Side-chain replacements in a nanobody against UPF0102 protein D5S17_23030

Target, UPF0102 protein D5S17_23030 from Pseudonocardiaceae (possibly a single domain of it): MTTTATAELGTAGEQLATDHLTGHGMVILARNWRGRNGELDVIATDGDQLIVCEVKTRRAATVALPEDAVDDAKARRIRTLAQEWLDSHGLNACAVRYDIIAIIWPPDGTPQLRHIEEAF

Starting nanobody (VHH): EVQLQESGGGLVQAGGSLRLSCAASGSTVSDNAAGWYRQAPGKQREVVAVILRNGILFYVDSVKGRFTISRDNAKNTVYLQMNSLKPEDTAVYYCNVARGGEVSPEEWGKGTLVTVSS

The predicted pose of the binder on its target:
Amino acid sequence: MTTTATAELGTAGEQLATDHLTGHGMVILARNWRGRNGELDVIATDGDQLIVCEVKTRRAATVALPEDAVDDAKARRIRTLAQEWLDSHGLNACAVRYDIIAIIWPPDGTPQLRHIEEAF
Amino acid sequence: EVQLQESGGGLVQAGGSLRLSCAASGSTVSDNAAGWYRQAPGKQREVVAVILRNGILFYVDSVKGRFTISRDNAKNTVYLQMNSLKPEDTAVYYCNVARGGEVSPEEWGKGTLVTVSS
């Protein structure tokens, strides 16, 4: 796999994640939003709250991988970026939920998607 | 089944105004978030404005101060008032209502065409 193929996998995974979210009745508000100190993958709403969704895509592993988790430092960074986004849009009163969409996308197979609500 | 019908598009000169309407059936607009989206030729569909169930409003940066989303619960209708229109606003406009996974995003309606001439 080349570096370009890895970037294309990430882009495809984000598209699959947004299709999943909209298929479950959510509205996508932003993708790949760059704030002061990082980037948010997907920002959506279910009508009542903001859902900030981290998307993790990988090929089926031949080696055991750690859980697709967001560590405490990254969680804090994402929450700070989410507040920055809310401030820029005047949405400070909106509740926020933080999700993970984990995708395993084998080279020759069907992607497998797990949506972990309130992951952090 | 929820059905959405957009109307109110047309040809307008830059600086002009249009009001789009989205009539919903099979779902209650007041119970859900509703939004307007647009797709220009050769581009992906993008969000324009969203009104949340609790009345909080979201606008993409390019339309802030020019567009206003609203709803009329008695008529089960969502509106988009578009002022100070620019040629860059030219697109097919679509509405959608969040329904908790009951409607596929691939089931968009026909939309309503807005053309802004310079």

The target site includes helix residues T22, G23, H24, W85, S88 and H89, strand residues V27, I28, L29 and T45, and loop residues G25, D46, G47, D48, Q49, L91, A93 and C94. It combines nonpolar side chains with an acidic loop.

Numbering runs sequentially along each chain, not by an antibody scheme. All structures and changes in binding here come from computation, not experiment. Each candidate is built from and compared with the parent, the best design so far.

1. Problem: What does F58→T in the binder's CDR2 do? Solution: Predicted affinity falls. An aromatic ring gives way to a small polar side chain, but neither the starting design nor this candidate can be placed reliably on the target, so no particular contact explains the result.

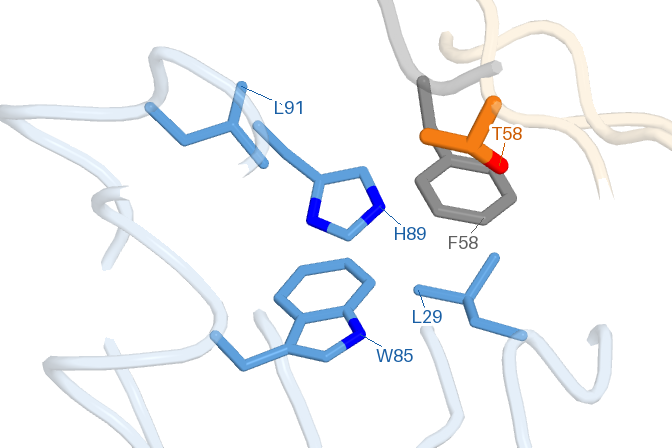
F58→T near target L29, W85, H89 and L91, with the old side chain gray, the new one orange and target residues blue. Dashes in these pictures mark polar contacts in a single prediction; the text goes by what most predictions agree on, which may be fewer bonds.

2. Problem: How does I56→V in CDR2 fare? Solution: It comes out behind in the prediction. Valine is one carbon smaller and may offer too little nonpolar surface, although the binding geometry remains uncertain.

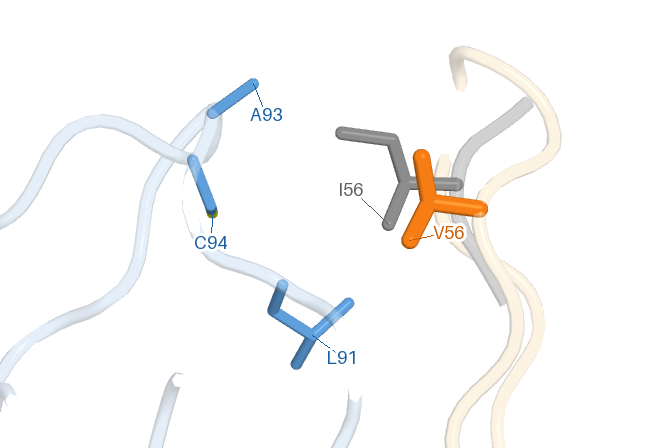
I56→V with target L91, A93 and C94.

3. Problem: Does R53→Y in CDR2 help or hurt? Solution: It is expected to hurt. Tyrosine removes a positive charge that could suit the target's acidic loop, but there is no dependable model of the complex to confirm this.

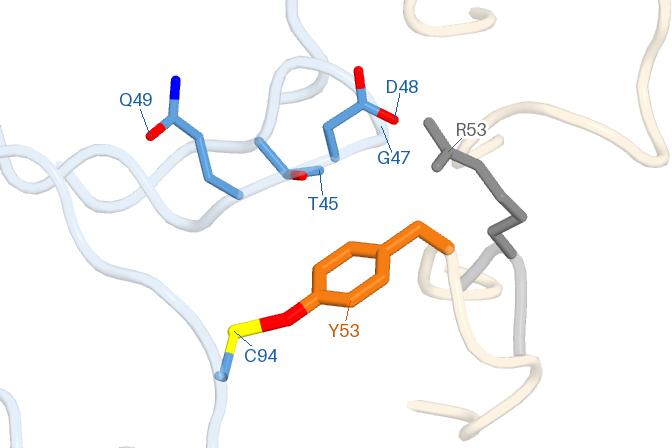
R53→Y near target G47, D48 and Q49, with the old binder laid onto the new pose.

4. Problem: What follows from I56→P/L57→F in CDR2? Solution: The modelled interaction gets weaker. Proline restricts the backbone while phenylalanine adds bulk next door. The placement is unresolved, and the two effects cannot be separated.

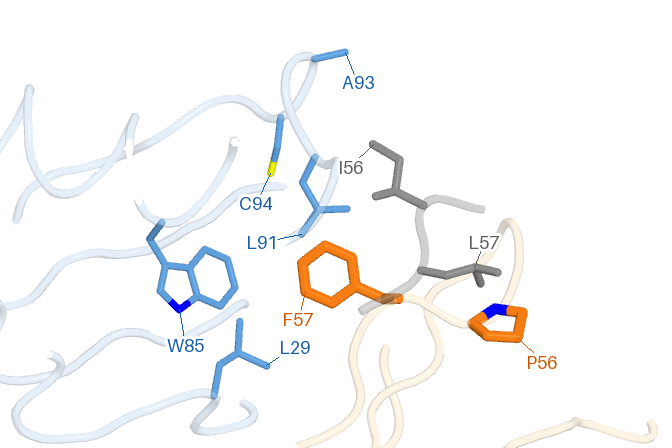
I56→P/L57→F with target L29, W85, L91, A93 and C94.

5. Problem: How does L52→P in CDR2 compare with the parent? Solution: It is predicted to bind worse. Proline has less reach than leucine and lacks a backbone NH. Either could matter, but no trustworthy contacts are available.

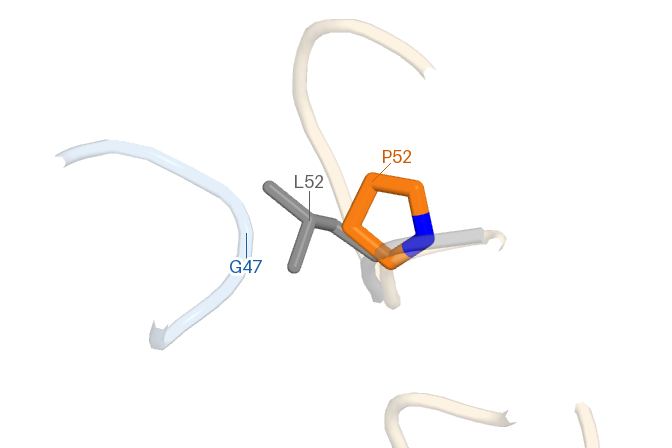
L52→P near target G47, with the old binder superimposed on the new pose.

6. Problem: What is the effect of L57→T in CDR2? Solution: Predicted affinity drops. The side chain becomes smaller and more polar, but with no settled binding mode the cause stays unknown.

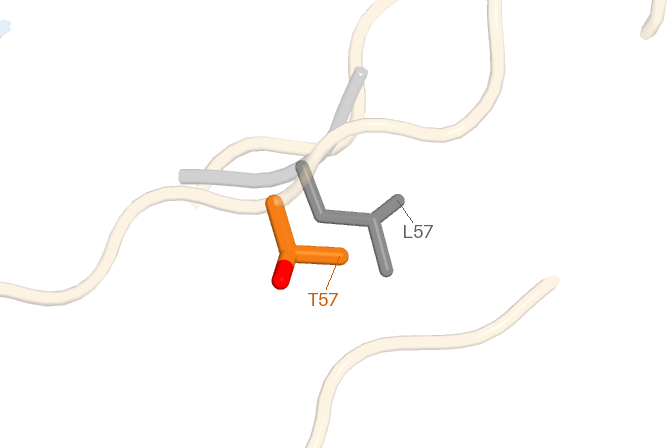
L57→T, with no target residue near enough to draw.

7. Problem: What happens with R53→H in CDR2? Solution: The candidate falls behind in the prediction, again without a reliable placement. Histidine is mostly neutral, so the result fits the idea that binder position 53 benefits from a positive charge.

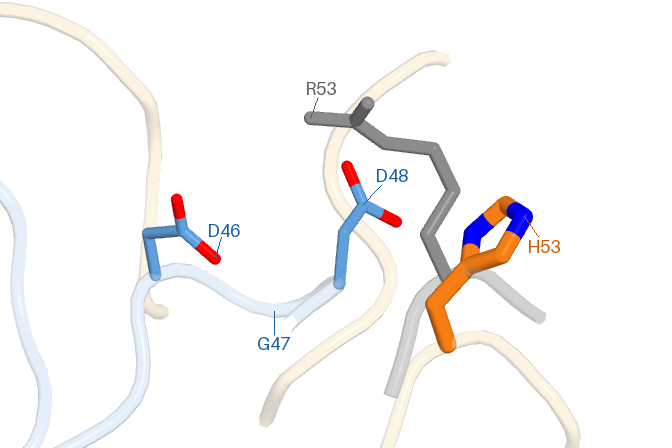
R53→H with target D46, G47 and D48.

8. Problem: How does R53→G/G101→S, in CDR2 and CDR3, turn out? Solution: The pair is expected to hurt. The arginine is lost once more, but serine could also restrict CDR3, and the geometry is too uncertain to decide. The starting design is still the parent.

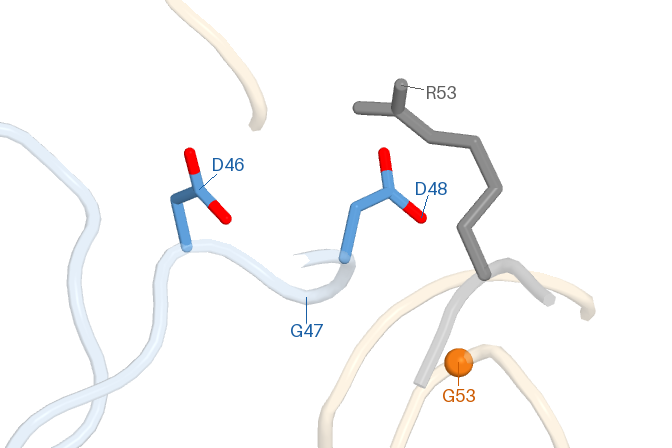
R53→G with target D46, G47 and D48.

9. Problem: What does L52→F in CDR2 do? Solution: Predicted affinity rises, and this candidate becomes the parent. The previously unplaced nanobody now takes a defined position, with its F52 against target T45. A broad, flat ring plausibly fits this surface better than leucine or proline.

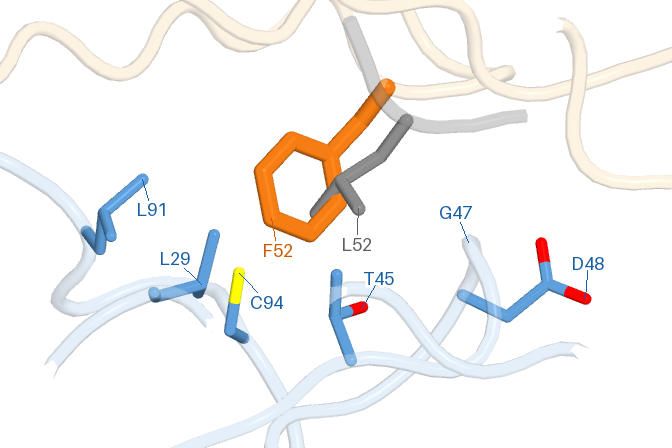
L52→F with target L29, T45, G47, D48, L91 and C94.

10. Problem: Does A98→R in CDR3 help or hurt? Solution: It is expected to help, and it is carried forward. Alanine only grazes target G25 and V27, whereas arginine hydrogen-bonds to the G25 backbone and lies against V27. Its reach seems more relevant than its charge, since no salt bridge appears. Elsewhere, binder V47, F52 and I56 gain contact with target V27, D48 and A93, respectively.

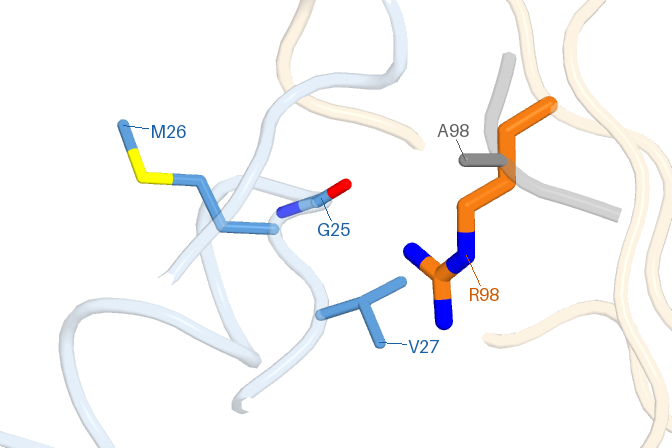
A98→R with target G25, M26 and V27.

11. Problem: How does F52→Y/G101→N, in CDR2 and CDR3, fare? Solution: The modelled interaction gets much weaker, so the parent stays. Binder F52 nestles among target T45, G47, D48, L50 and C94, while binder G101 has no lasting contact. With the replacements, the nanobody no longer has a reliable position. Burying tyrosine's hydroxyl may be costly, but asparagine could also disturb a loop shape that needs glycine.

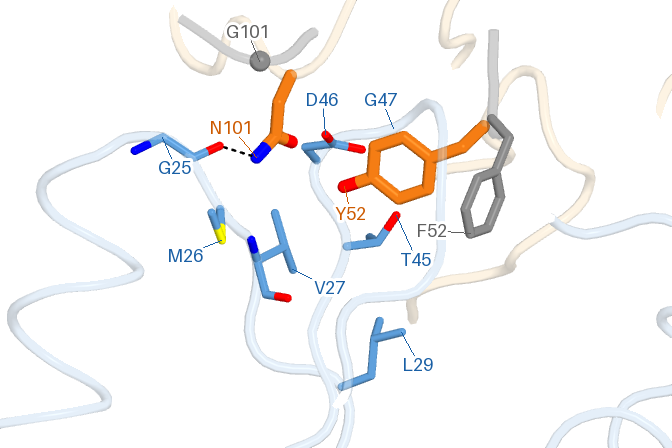
F52→Y/G101→N with target G25, V27, L29, T45, D46 and G47.

12. Problem: What follows from L57→I/G100→P, in CDR2 and CDR3? Solution: The candidate comes out ahead in the prediction, and both replacements are kept. The contacts do not explain why. Binder residue 57 only brushes target H89 and L91 before and after, and residue 100 has no steady partner in either form. Binder F52 and R98 even lose their packing with target L50 and V27, respectively. Proline may stiffen CDR3 usefully, but its effect is not isolated.

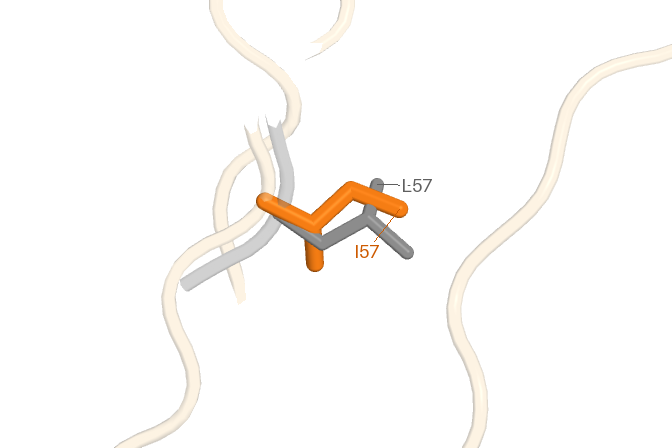
L57→I, with no target residue close enough to show.

13. Problem: What is the effect of F52→R in CDR2? Solution: Predicted affinity falls sharply, and phenylalanine stays. The ring rests against target T45, G47, D48 and C94, whereas the arginine version cannot be placed with confidence. Despite the nearby aspartate, a flexible, charged side chain appears to be a poor substitute for nonpolar packing.

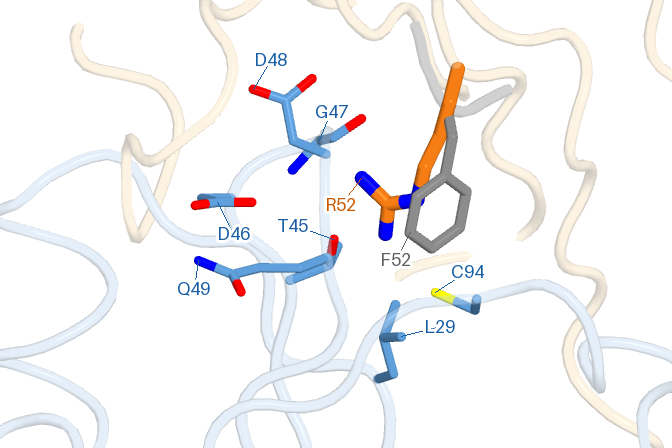
F52→R near target L29, T45, G47, D48 and C94, with the variant laid onto the earlier design's pose.

14. Problem: How does A33→I/I56→F, in CDR1 and CDR2, compare with the parent? Solution: It is predicted to bind far better and becomes the new parent. Binder A33 touches only target G47, while isoleucine also reaches V27, T45 and D46. Binder F56 covers the same target residues as I56, namely L91, A93 and C94, with a larger side chain. Binder V50 and F52 now meet target L29, and binder R53 meets target G47. In exchange, binder V47 leaves target V27, binder F58 leaves target L91, and binder R98 loses its hydrogen bond to target G25. Fuller nonpolar packing probably outweighs these losses, though neither replacement can take the credit alone.

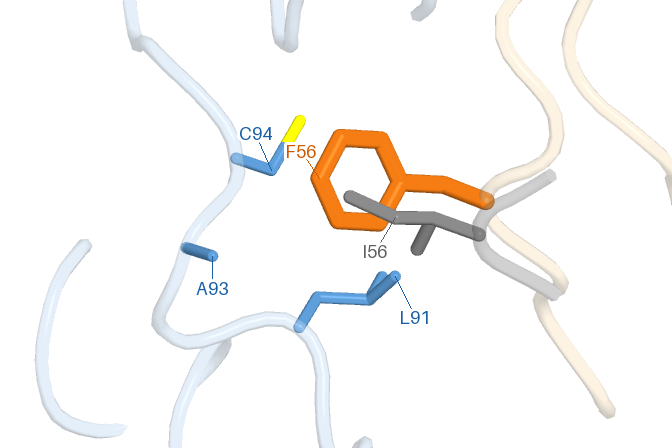
I56→F with target L91, A93 and C94.

15. Problem: What happens with I33→R/P100→R, in CDR1 and CDR3? Solution: The modelled interaction weakens, and neither is kept. Binder R33 retains target V27 and G47 and hydrogen-bonds to the G25 backbone, but gives up isoleucine's contacts with T45 and D46. Binder R100 trades proline's packing against target D46 for a salt bridge with D48. Binder V47 regains target V27, and binder R53 bonds to the target D46 backbone. However, binder V50 and F52 both leave target L29, and the backbone hydrogen bond between binder N54 and target G47 disappears. The new polar contacts apparently do not repay the disturbed fit.

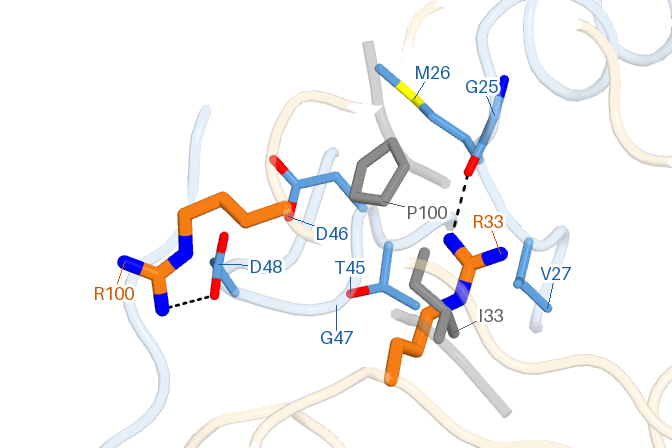
I33→R/P100→R with target G25, V27, T45, D46, G47 and D48.

16. Problem: What does R98→H in CDR3 do? Solution: Predicted affinity is about level, and the parent stays. In this parent, R98 hydrogen-bonds to the target T22 backbone and lies against target G25 and V27. Histidine keeps only the V27 contact, which suggests that the hydrogen bond adds little here and that extending beyond alanine's reach may be enough.

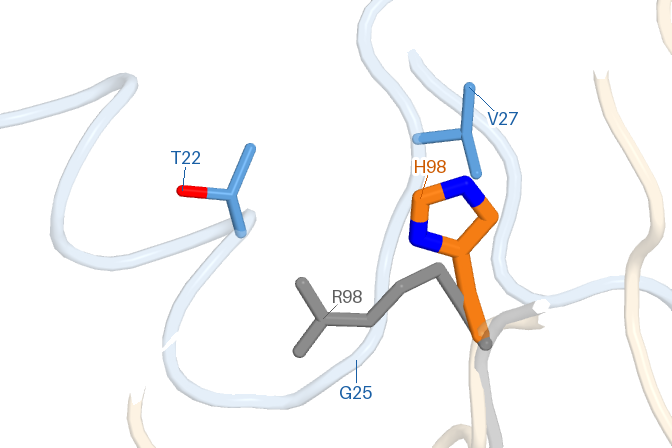
R98→H with target T22, G25 and V27.

17. Problem: How does G55→D/P100→G, in CDR2 and CDR3, turn out? Solution: It roughly ties in the prediction and is not carried forward. Binder residue 55 has no steady target contact in either form. At binder position 100, packing against target D46 gives way to a backbone hydrogen bond with target G25. Binder E102 gains backbone bonds with target H24 and G25, and binder R53 bonds to the target D46 backbone. The cost of ordering a more flexible loop may cancel these gains, although the aspartate could also contribute.

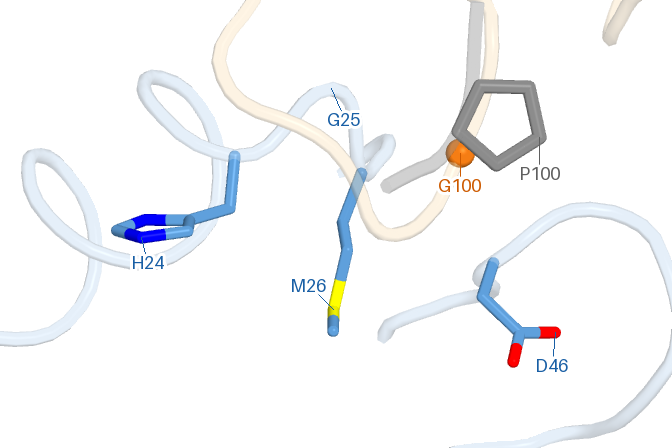
P100→G with target H24, G25, M26 and D46.

The best design overall is candidate 14, which carries A33→I/L52→F/I56→F/L57→I/A98→R/G100→P. It is predicted to bind far better than the start, and its interface is modelled with confidence.

Final nanobody: EVQLQESGGGLVQAGGSLRLSCAASGSTVSDNIAGWYRQAPGKQREVVAVIFRNGFIFYVDSVKGRFTISRDNAKNTVYLQMNSLKPEDTAVYYCNVRRPGEVSPEEWGKGTLVTVSS

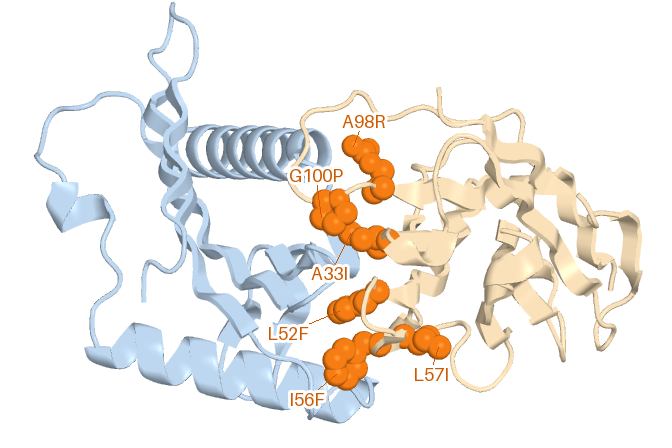
The final complex, with the target pale blue, the binder pale orange and side chains that differ from the start as orange spheres.

The predictions favor a nonpolar core built around CDR2. Binder F52 has the clearest support, with its ring against target L29, T45, G47 and C94. Binder I33 and F56 are favored as a pair, the first spanning target V27 and T45 to G47, the second covering target L91, A93 and C94. Binder F58 adds a ring against target L29, W85 and H89, while binder Y37, V47 and V50 cover the strand bearing target V27 and L29.

Around that core, the predictions favor keeping binder R53, which forms a salt bridge with target D48 and, like binder N54, pairs its backbone with target G47. CDR3 follows target T22 to G25, with backbone hydrogen bonds from binder G101 and S104. Binder position 98 appears to suit a side chain larger than alanine, with arginine and histidine about equal.

The predictions disfavor proline or arginine at binder position 52, loss of the arginine at 53, valine at 56 and threonine at 57 or 58. Tyrosine at 52 and arginines at 33 and 100 are also suspect, though they appear only in paired replacements. Added hydrogen bonds or salt bridges do not by themselves raise predicted affinity, especially when they come at the expense of the nonpolar fit.